# Substitutions in a minibinder against HndA

The target was NADP-reducing hydrogenase subunit HndA.

Target sequence: MSHIREGAVFLGEIDRIAEVLHKHKQDPRYLLAILLDIQESENYISIEAMRAAAEYLGVSESRVFAVVTFYRTLSQKKKGRKIIRVCMGTACHLRGSTAVLHELEKKLGIKSGGVTEDGEYTLETVNCVGACALAPVVTSGDITFGRMEPSKVAELLARGAFA

Starting binder sequence: SFEEEFEEFFEEMRDRLGDDFEEFKENFKLMVILLKKSKDFEDDLDFYLELLKKRYEPFKDFDLEKIRRLIRRA

The predicted pose of the binder on its target:
């Protein structure tokens, strides 16, 4: 127990960001590299991380924020490892996508737009996906779940079917 | 007010950006605040406008001087 390496066992977000920063020289040329490393470590770029990078490199917060908003691979919002998208287009709505959405919110313990507390899932809504014959539609990664109904939600969650 | 001064601009950007508009609007509001705090305002503004032109297709042919003047007034 006491033989674990000091500093490597318990790192909060602030400590992890500092570790990323210190891998690089304090040179503005490393801004993008630093932000990519933070994204890999934290799965998003927090305001605290942006401020820390700006301070470390001696660049303005506006410049750091401009870069973060430019690159689509950099995210200001924390997302879960798996993203569940419920189609709320007209055909899906008429066939009960709202009930499917509500069951997902209930089982995951979040509202649409949220991330589960364990970081596993993000729940989102999307507009028509053009698959009206399959309505109601739910997607996750490359997987499409057609003809969804609330009764299927618990089963799919239990067997880890979402990607 | 801030909202009123930008309302005409945002209506134009809503038409041009479509689905990208709400993301742009939220980021733009914060960017203006950050730019006004910047020690090197003009350089950071130039950097931002160049990135906007690369990030959003409608900005490639847009008169970015309109945006520059709006931010300076903010």
């Amino acid at each position: 127990m006491s033989h674990i390496r000091e500093g490597a066992v318990f790192l909060g977000e602030i400590d992890r960001i500092a570790e990323v920063l210190h891998k690089h020289k304090q040179d503005p040329r490393y801004l993008l590299a630093i932000l990519l490393d933070i994204q890999e470590s934290e799965n998003y770029i927090s305001i605290e991380a942006m401020r820390a990078a700006a301070e470390y490199l001696g660049v303005s917060e506006s410049r750091v924020f401009a870069v973060v908003t430019f690159y689509r691979t950099l995210s200001q919002k924390k997302k879960g490892r798996k993203i569940i998208r419920v189609c709320m287009g007209t055909a899906c709505h008429l066939r009960g996508s709202t009930a499917v959405l509500h069951e997902l919110e209930k089982k995951l313990g979040i509202k649409s737009g949220g991330v589960t507390e364990d970081g596993e899932y993000t729940l989102e809504t999307v507009n028509c996906v053009g698959a009206c014959a399959l309505a109601p539609v739910v997607t996750s990664g490359d997987i499409t779940f057609g003809r969804m109904e609330p009764s299927k939600v618990a089963e799919l969650l239990a067997r880890g079917a979402f990607a | 007010s801030f909202e009123e001064e930008f309302e005409e601009f945002f209506e134009e950007m809503r038409d041009r950006l479509g689905d990208d508009f709400e993301e742009f609007k939220e980021n733009f509001k914060l960017m203006v605040i950050l730019l006004k705090k910047s020690k090197d305002f003009e350089d950071d503004l130039d950097f931002y406008l160049e990135l906007l032109k690369k990030r959003y297709e409608p900005f490639k042919d847009f008169d970015l001087e309109k945006i520059r003047r709006l931010i300076r007034r903010a």

All structures and effects on binding described here were computed, not measured, and are best read as informed estimates.

## Round 1: Met31 to Val

With binder Met31 changed to Val, predicted binding was far worse than for the starting design, which remained the parent. Met31, in the binder's second helix, had lain against target Ser62, Phe65 and Ala66, whereas the variant could not be placed reliably on the target. The short, branched valine may have been unable to span that patch.

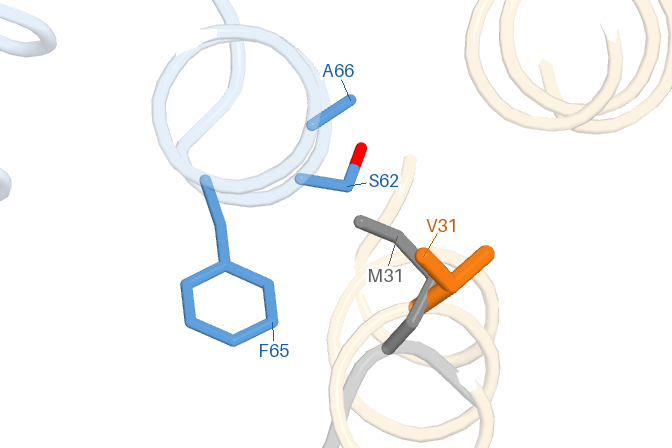
Met31 to Val, overlaid on the parent's pose by target Ser62, Phe65 and Ala66, with the old side chain gray, the new one orange and target residues blue. Throughout, dashed lines are the polar contacts of just the one model drawn; only those that persist from model to model count as bonds in the text.

## Round 2: Leu34 to Gln

As a variant of the parent, Leu34 to Gln was predicted to be a much weaker binder and was dropped. Leu34, one turn further along the second helix, had rested on target Glu61, Ser62 and Phe65. No dependable complex emerged with glutamine, whose polar amide was probably a poor replacement for hydrocarbon beside the phenyl ring.

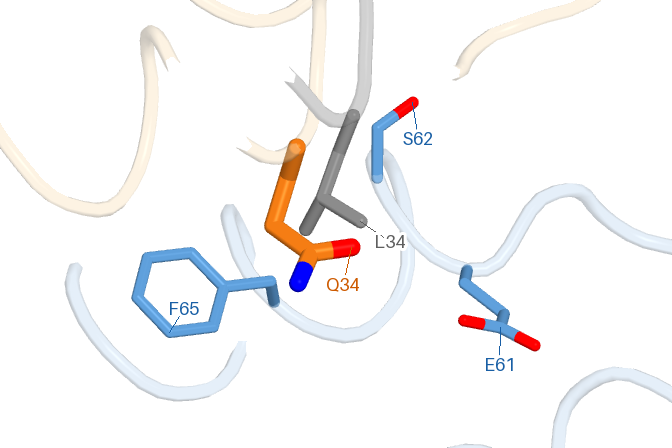
Leu34 to Gln, with target Glu61, Ser62 and Phe65.

## Round 3: Asp44 to Asn

Asp44 to Asn appeared highly detrimental to predicted binding and was not kept. From the binder's third helix, Asp44 had hydrogen-bonded to target Ser60 and Ser62 and formed a salt bridge with Arg63. Asparagine has nearly the same shape but no charge, and it left the binding mode uncertain, suggesting that this polar cluster needed the carboxylate.

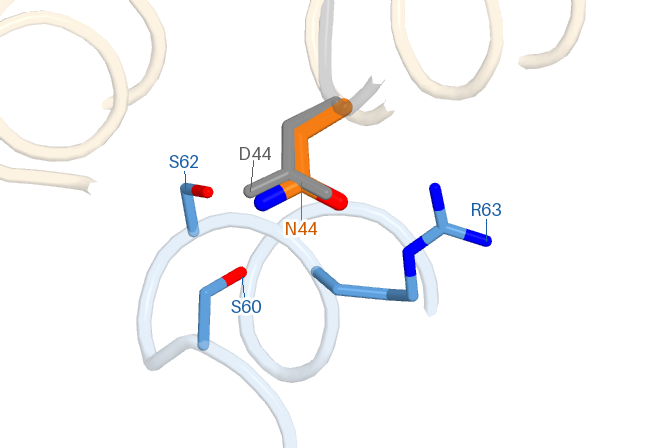
Asp44 to Asn, superposed on the parent's pose, with target Ser60, Ser62 and Arg63.

## Round 4: Phe2 to Ala

The main point about Phe2 to Ala was that it strengthened the predicted interaction, and this variant became the parent. Position 2 lay at the start of the binder's first helix, and neither residue made persistent contact with the target. The contacts therefore did not explain the gain, which may have arisen indirectly within the binder.

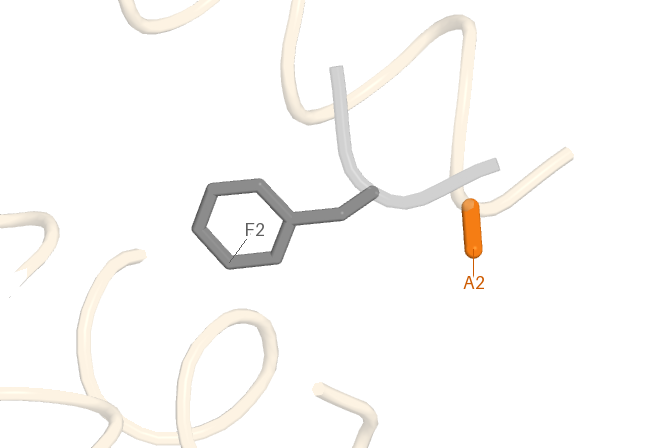
Phe2 to Ala, with the old binder overlaid on the new pose and no target residue near enough to be drawn.

## Round 5: Phe47 to Met

Under Phe47 to Met, modelled binding was worse, and the Ala2 parent was retained. Phe47, in the binder's third helix, had covered target Arg63, Ala66 and Val67, while methionine reached only Arg63. A narrow, flexible chain seemingly could not replace the broad ring over the two small nonpolar residues.

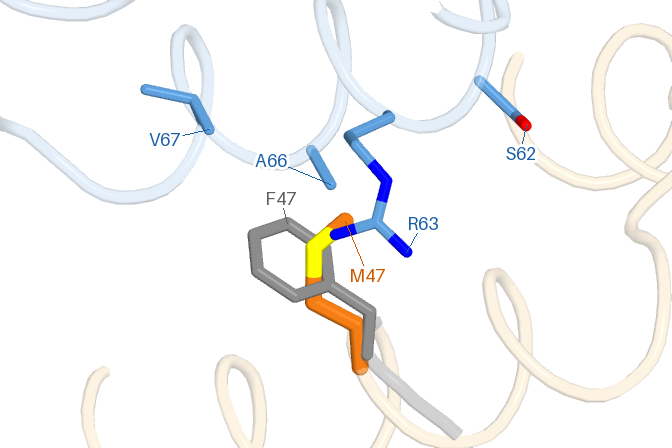
Phe47 to Met, with target Ser62, Arg63, Ala66 and Val67.

## Round 6: Asp44 to Ala

Relative to the parent, the Asp44 to Ala variant was expected to bind far more weakly and was discarded. Its position on the target was unresolved. Alanine can make neither the side-chain hydrogen bonds to target Ser60 and Ser62 nor the salt bridge to Arg63, so the result supported the view that the aspartate anchored this part of the interface.

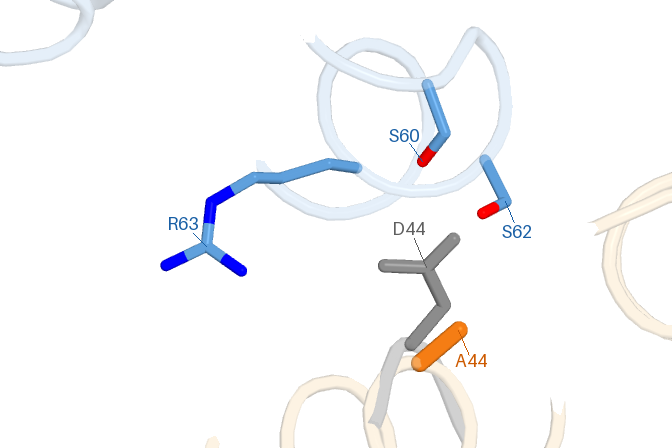
Asp44 to Ala, with target Ser60, Ser62 and Arg63.

## Round 7: Met31 to Trp

Met31 to Trp appeared very harmful to computed binding, so the parent was unchanged. Methionine's contacts with target Ser62, Phe65 and Ala66 gave way to an ill-defined complex. Tryptophan offers ample nonpolar surface, but its rigid double ring may have been too large to fit between the binder and the target helix.

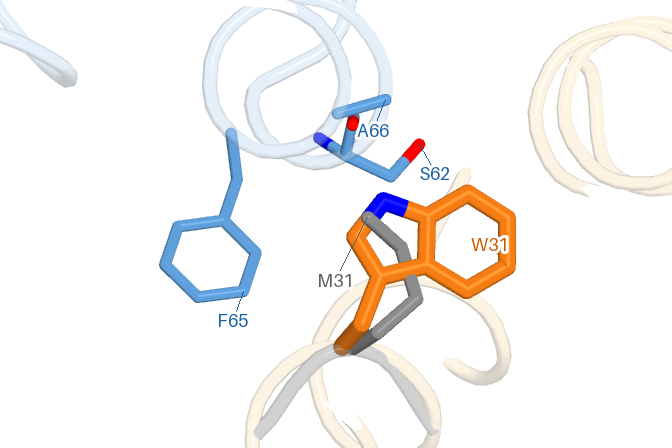
Met31 to Trp, placed on the parent's pose, with target Ser62, Phe65 and Ala66.

## Round 8: Phe47 to Glu and Arg55 to Tyr

The notable feature of Phe47 to Glu with Arg55 to Tyr was a severe weakening of the predicted interaction, and neither was kept. Binder Arg55, in the third helix, had lain against target Phe70 and Arg72, despite sharing the latter's charge. Tyrosine removed that like-charge pairing, but glutamate put a charge in place of the ring covering target Arg63, Ala66 and Val67. No reliable arrangement was found, and the two effects could not be separated.

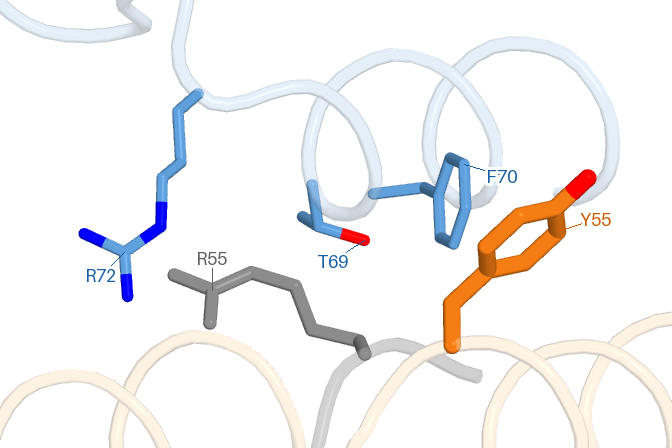
Arg55 to Tyr, with the variant overlaid on the parent's pose, beside target Thr69, Phe70 and Arg72.

## Round 9: Asp44 to Asn and Leu51 to Glu

With Asp44 changed to Asn and Leu51 to Glu, predicted binding was much worse, and the pair was rejected. Leu51, in the binder's third helix, had sat on target Ala66, Val67 and Phe70, a nonpolar surface unlikely to welcome a carboxylate. The variant had no well-defined placement, but Asn44 alone had produced that result earlier, so the cost of Glu51 remained unknown.

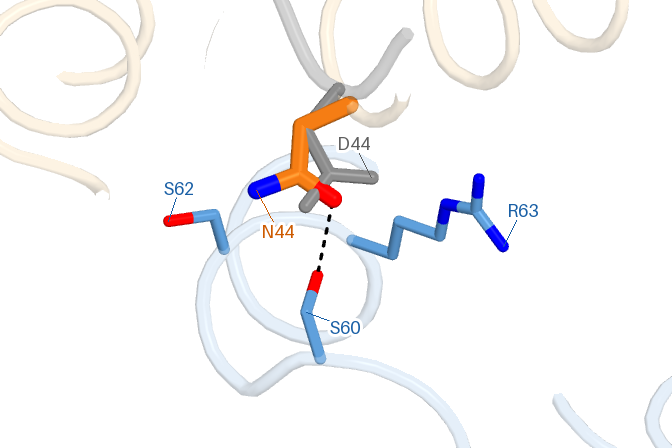
Asp44 to Asn, with target Ser60, Ser62 and Arg63.

## Round 10: Asp19 to Gln and Phe47 to Glu

The variant carrying Asp19 to Gln and Phe47 to Glu was computed to be a far weaker binder than the parent and was set aside. It could not be docked with any certainty. Binder Asp19 lay in a loop without lasting target contacts, making Glu47 the likelier cause, although it was not tested alone. Any attraction to target Arg63 may have been outweighed by losing the ring over Ala66 and Val67.

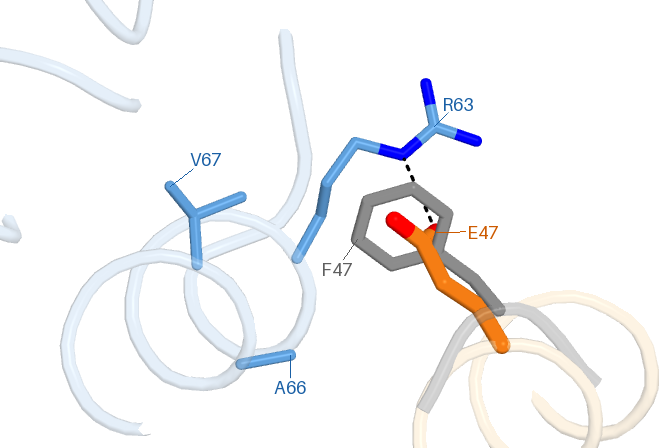
Phe47 to Glu, with target Arg63, Ala66 and Val67.

## Round 11: Leu51 to Tyr

Leu51 to Tyr appeared strongly unfavorable for modelled binding and was not carried forward. Leucine had nestled against target Ala66, Val67 and Phe70, but tyrosine yielded no trustworthy complex. Although an aromatic ring might have paired with Phe70, the extra length and the hydroxyl were perhaps more than this nonpolar site could accommodate.

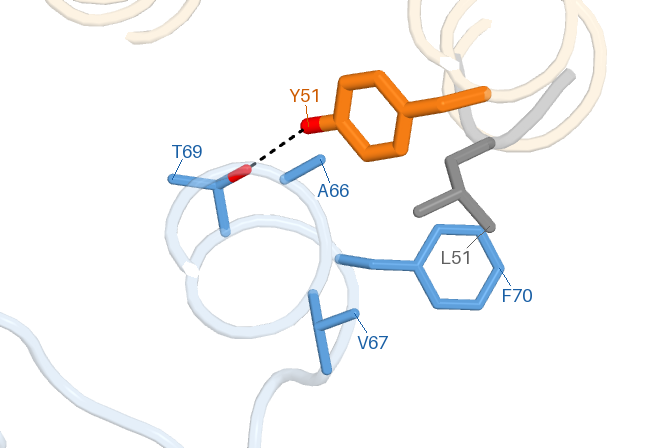
Leu51 to Tyr, with target Ala66, Val67, Thr69 and Phe70.

## Round 12: Met31 to Leu

The key finding for Met31 to Leu was that it greatly weakened the predicted interaction, and the parent stood. Leucine resembles methionine in volume and hydrophobicity, yet the binder no longer had a clear position on the target. The patch formed by target Ser62, Phe65 and Ala66 thus seemed sensitive to shape, with leucine's forked end possibly fitting poorly.

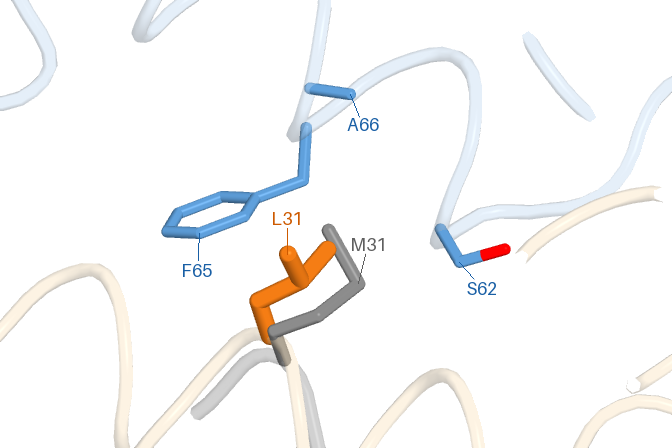
Met31 to Leu, with target Ser62, Phe65 and Ala66.

## Round 13: Asn27 to Glu and Leu34 to Asn

Under Asn27 to Glu together with Leu34 to Asn, computed binding was far worse, and both were dropped. Asn27, in the binder's second helix, had touched target Phe65 and Thr69 and hydrogen-bonded to Gln76. Glutamate added length and charge there, while Asn34 brought an amide to the leucine's site on target Glu61, Ser62 and Phe65. Either could have caused the poorly determined complex, though the earlier glutamine result made position 34 a plausible contributor.

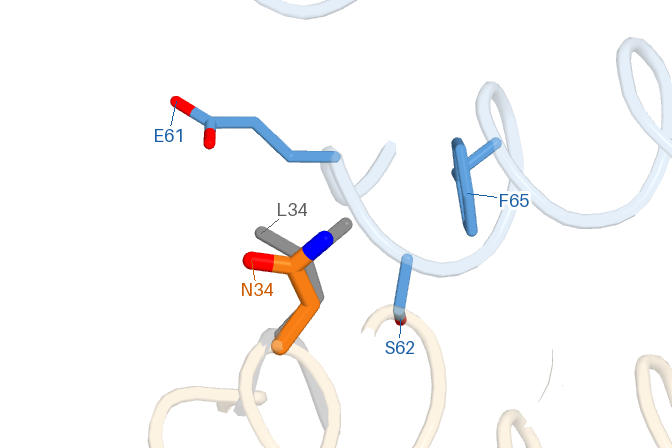
Leu34 to Asn, superposed on the parent's pose, with target Glu61, Ser62 and Phe65.

## Round 14: Leu30 to Met and Met31 to Phe

As a variant of the parent, Leu30 to Met with Met31 to Phe was predicted to be a stronger binder, and it became the new parent. In the second helix, Met30 kept leucine's contact with target Phe65, and Phe31 kept methionine's contacts with Ser62, Phe65 and Ala66. Binder Tyr48 also came to rest on target Ala66. A flat, single ring may have filled the site better than valine, leucine or tryptophan, but the flexible Met30 may also have helped, and neither substitution could be credited alone.

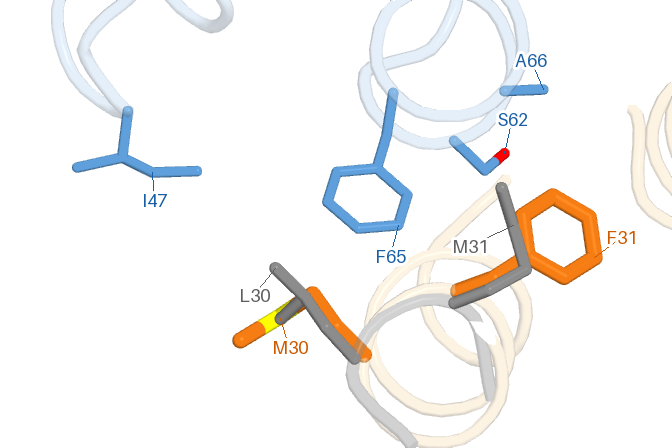
Leu30 to Met and Met31 to Phe, with target Ile47, Ser62, Phe65 and Ala66.

## Round 15: Phe47 to Tyr

Phe47 to Tyr appeared very damaging to predicted binding, and the parent with Met30 and Phe31 was retained. Tyrosine met the same target residues as phenylalanine, namely Arg63, Ala66 and Val67, so the contacts did not account for the loss. One possibility was that the added hydroxyl was crowded or lacked a hydrogen-bonding partner.

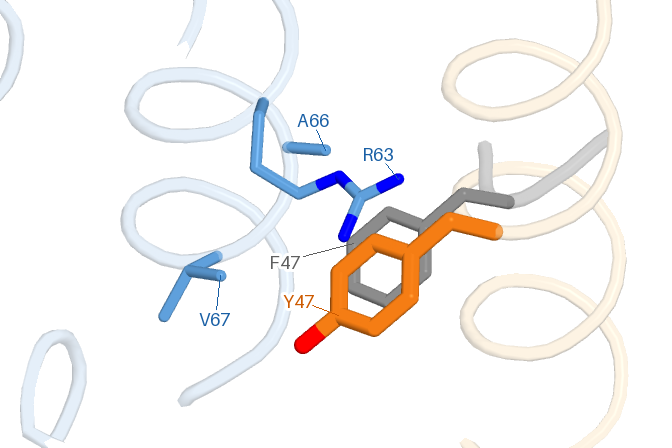
Phe47 to Tyr, with target Arg63, Ala66 and Val67.

## Round 16: Leu35 to Phe

What mattered about Leu35 to Phe was that it sharply weakened the modelled interaction, so it was not adopted. Leu35, in the binder's second helix, had sat against target Ser62, whereas phenylalanine only grazed that residue. The larger, stiffer side chain apparently could not settle as closely beside the small serine.

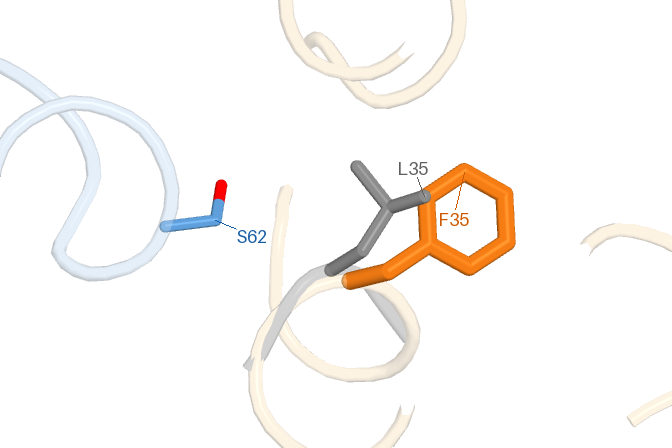
Leu35 to Phe, with target Ser62.

## Round 17: Leu35 to Lys

With Leu35 changed to Lys, expected binding was much worse, and the parent again stood. No credible binding mode replaced the one in which leucine had met target Ser62. Taken with the phenylalanine result, this suggested that the position suited a compact, uncharged side chain, even though its partner on the target was polar.

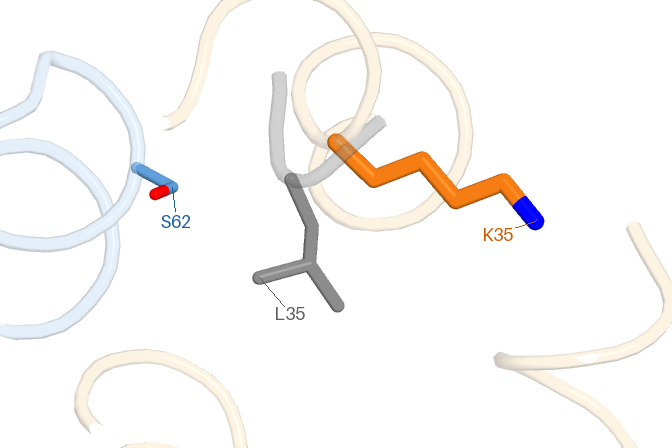
Leu35 to Lys, overlaid on the parent's pose, with target Ser62.

## Round 18: Leu34 to Val

Compared with the parent, the Leu34 to Val variant was modelled as a far weaker binder and was rejected. Its orientation on the target was uncertain. Valine is nonpolar but shorter than leucine and less favorable in a helix, and it may have fallen short of target Glu61, Ser62 and Phe65. Hydrophobicity alone did not seem sufficient here.

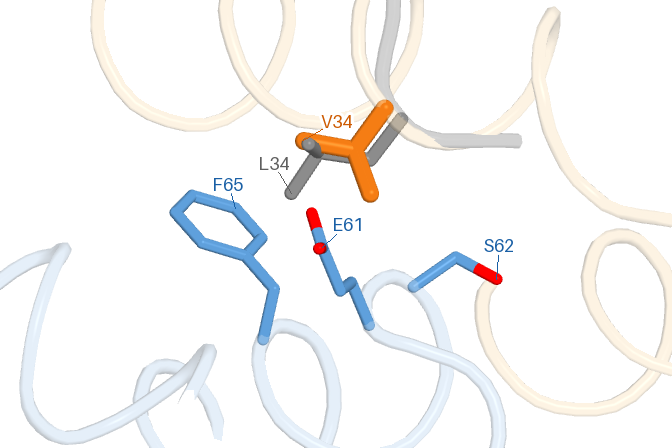
Leu34 to Val, with target Glu61, Ser62 and Phe65.

## Round 19: Asp43 to Ser and Lys54 to Leu

Asp43 to Ser with Lys54 to Leu appeared beneficial to predicted binding, and both third-helix substitutions were kept. Asp43 had only brushed target Arg63, whereas Ser43 formed a hydrogen bond with it. Leu54 lay against target Phe70 as lysine had, but offered the ring a wholly nonpolar partner. The pair came out ahead even though binder Phe31 lost contact with target Ala66. Either substitution, or both, could have supplied the gain.

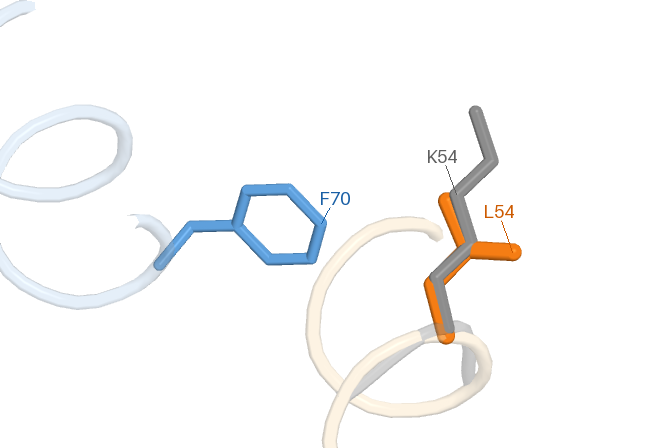
Lys54 to Leu, with target Phe70.

## The final design

The best design was the product of round 19, carrying Phe2 to Ala, Leu30 to Met, Met31 to Phe, Asp43 to Ser and Lys54 to Leu. It was predicted to bind far better than the starting design, and its interface was modelled with confidence.

Final binder sequence: SAEEEFEEFFEEMRDRLGDDFEEFKENFKMFVILLKKSKDFESDLDFYLELLKLRYEPFKDFDLEKIRRLIRRA

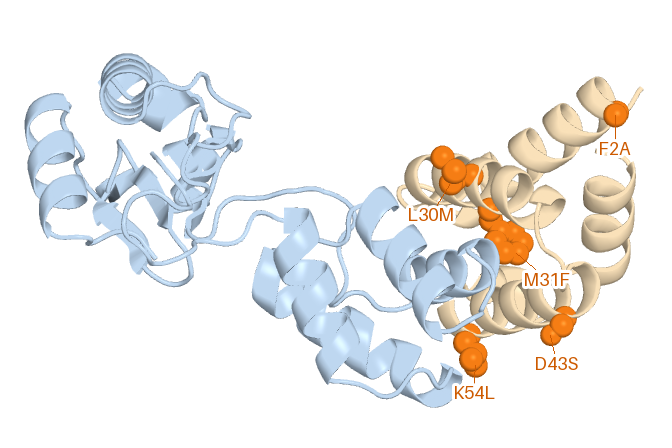
The final complex, with the target pale blue, the binder pale orange and the side chains that differ from the start as orange spheres.

## What the predictions favored against HndA

The predictions favored two binder helices lying against the target helix that runs from Glu61 to Phe70, with polar contacts at both ends. At one end, binder position 44 needed its aspartate to engage target Ser60, Ser62 and Arg63, and neither asparagine nor alanine could stand in. Binder Ser43 added a hydrogen bond to Arg63. At the other end, binder Asn27 hydrogen-bonded to target Gln76, and binder Arg55 to the backbone of target Thr69 and Phe70, although neither was varied alone.

Between these ends, the models preferred closely fitted nonpolar side chains. On the binder's second helix, Met30, Phe31 and Leu34 gathered around target Phe65, and Leu35 met target Ser62. Position 31 accepted methionine or, alongside Met30, phenylalanine. On the third helix, Phe47 covered target Arg63, Ala66 and Val67, Tyr48 and Leu51 met Ala66, and Leu51 and Leu54 lay against Phe70. Away from the interface, alanine was preferred to phenylalanine at binder position 2, for reasons the contacts did not reveal.

The predictions argued against removing the charge at binder position 44, against polar or charged replacements for the central nonpolar residues, and against assuming that one hydrophobic side chain could replace another. Valine, leucine or tryptophan at 31, valine at 34, phenylalanine at 35, methionine or tyrosine at 47 and tyrosine at 51 all weakened predicted binding, suggesting that this surface selected for shape as well as hydrophobicity.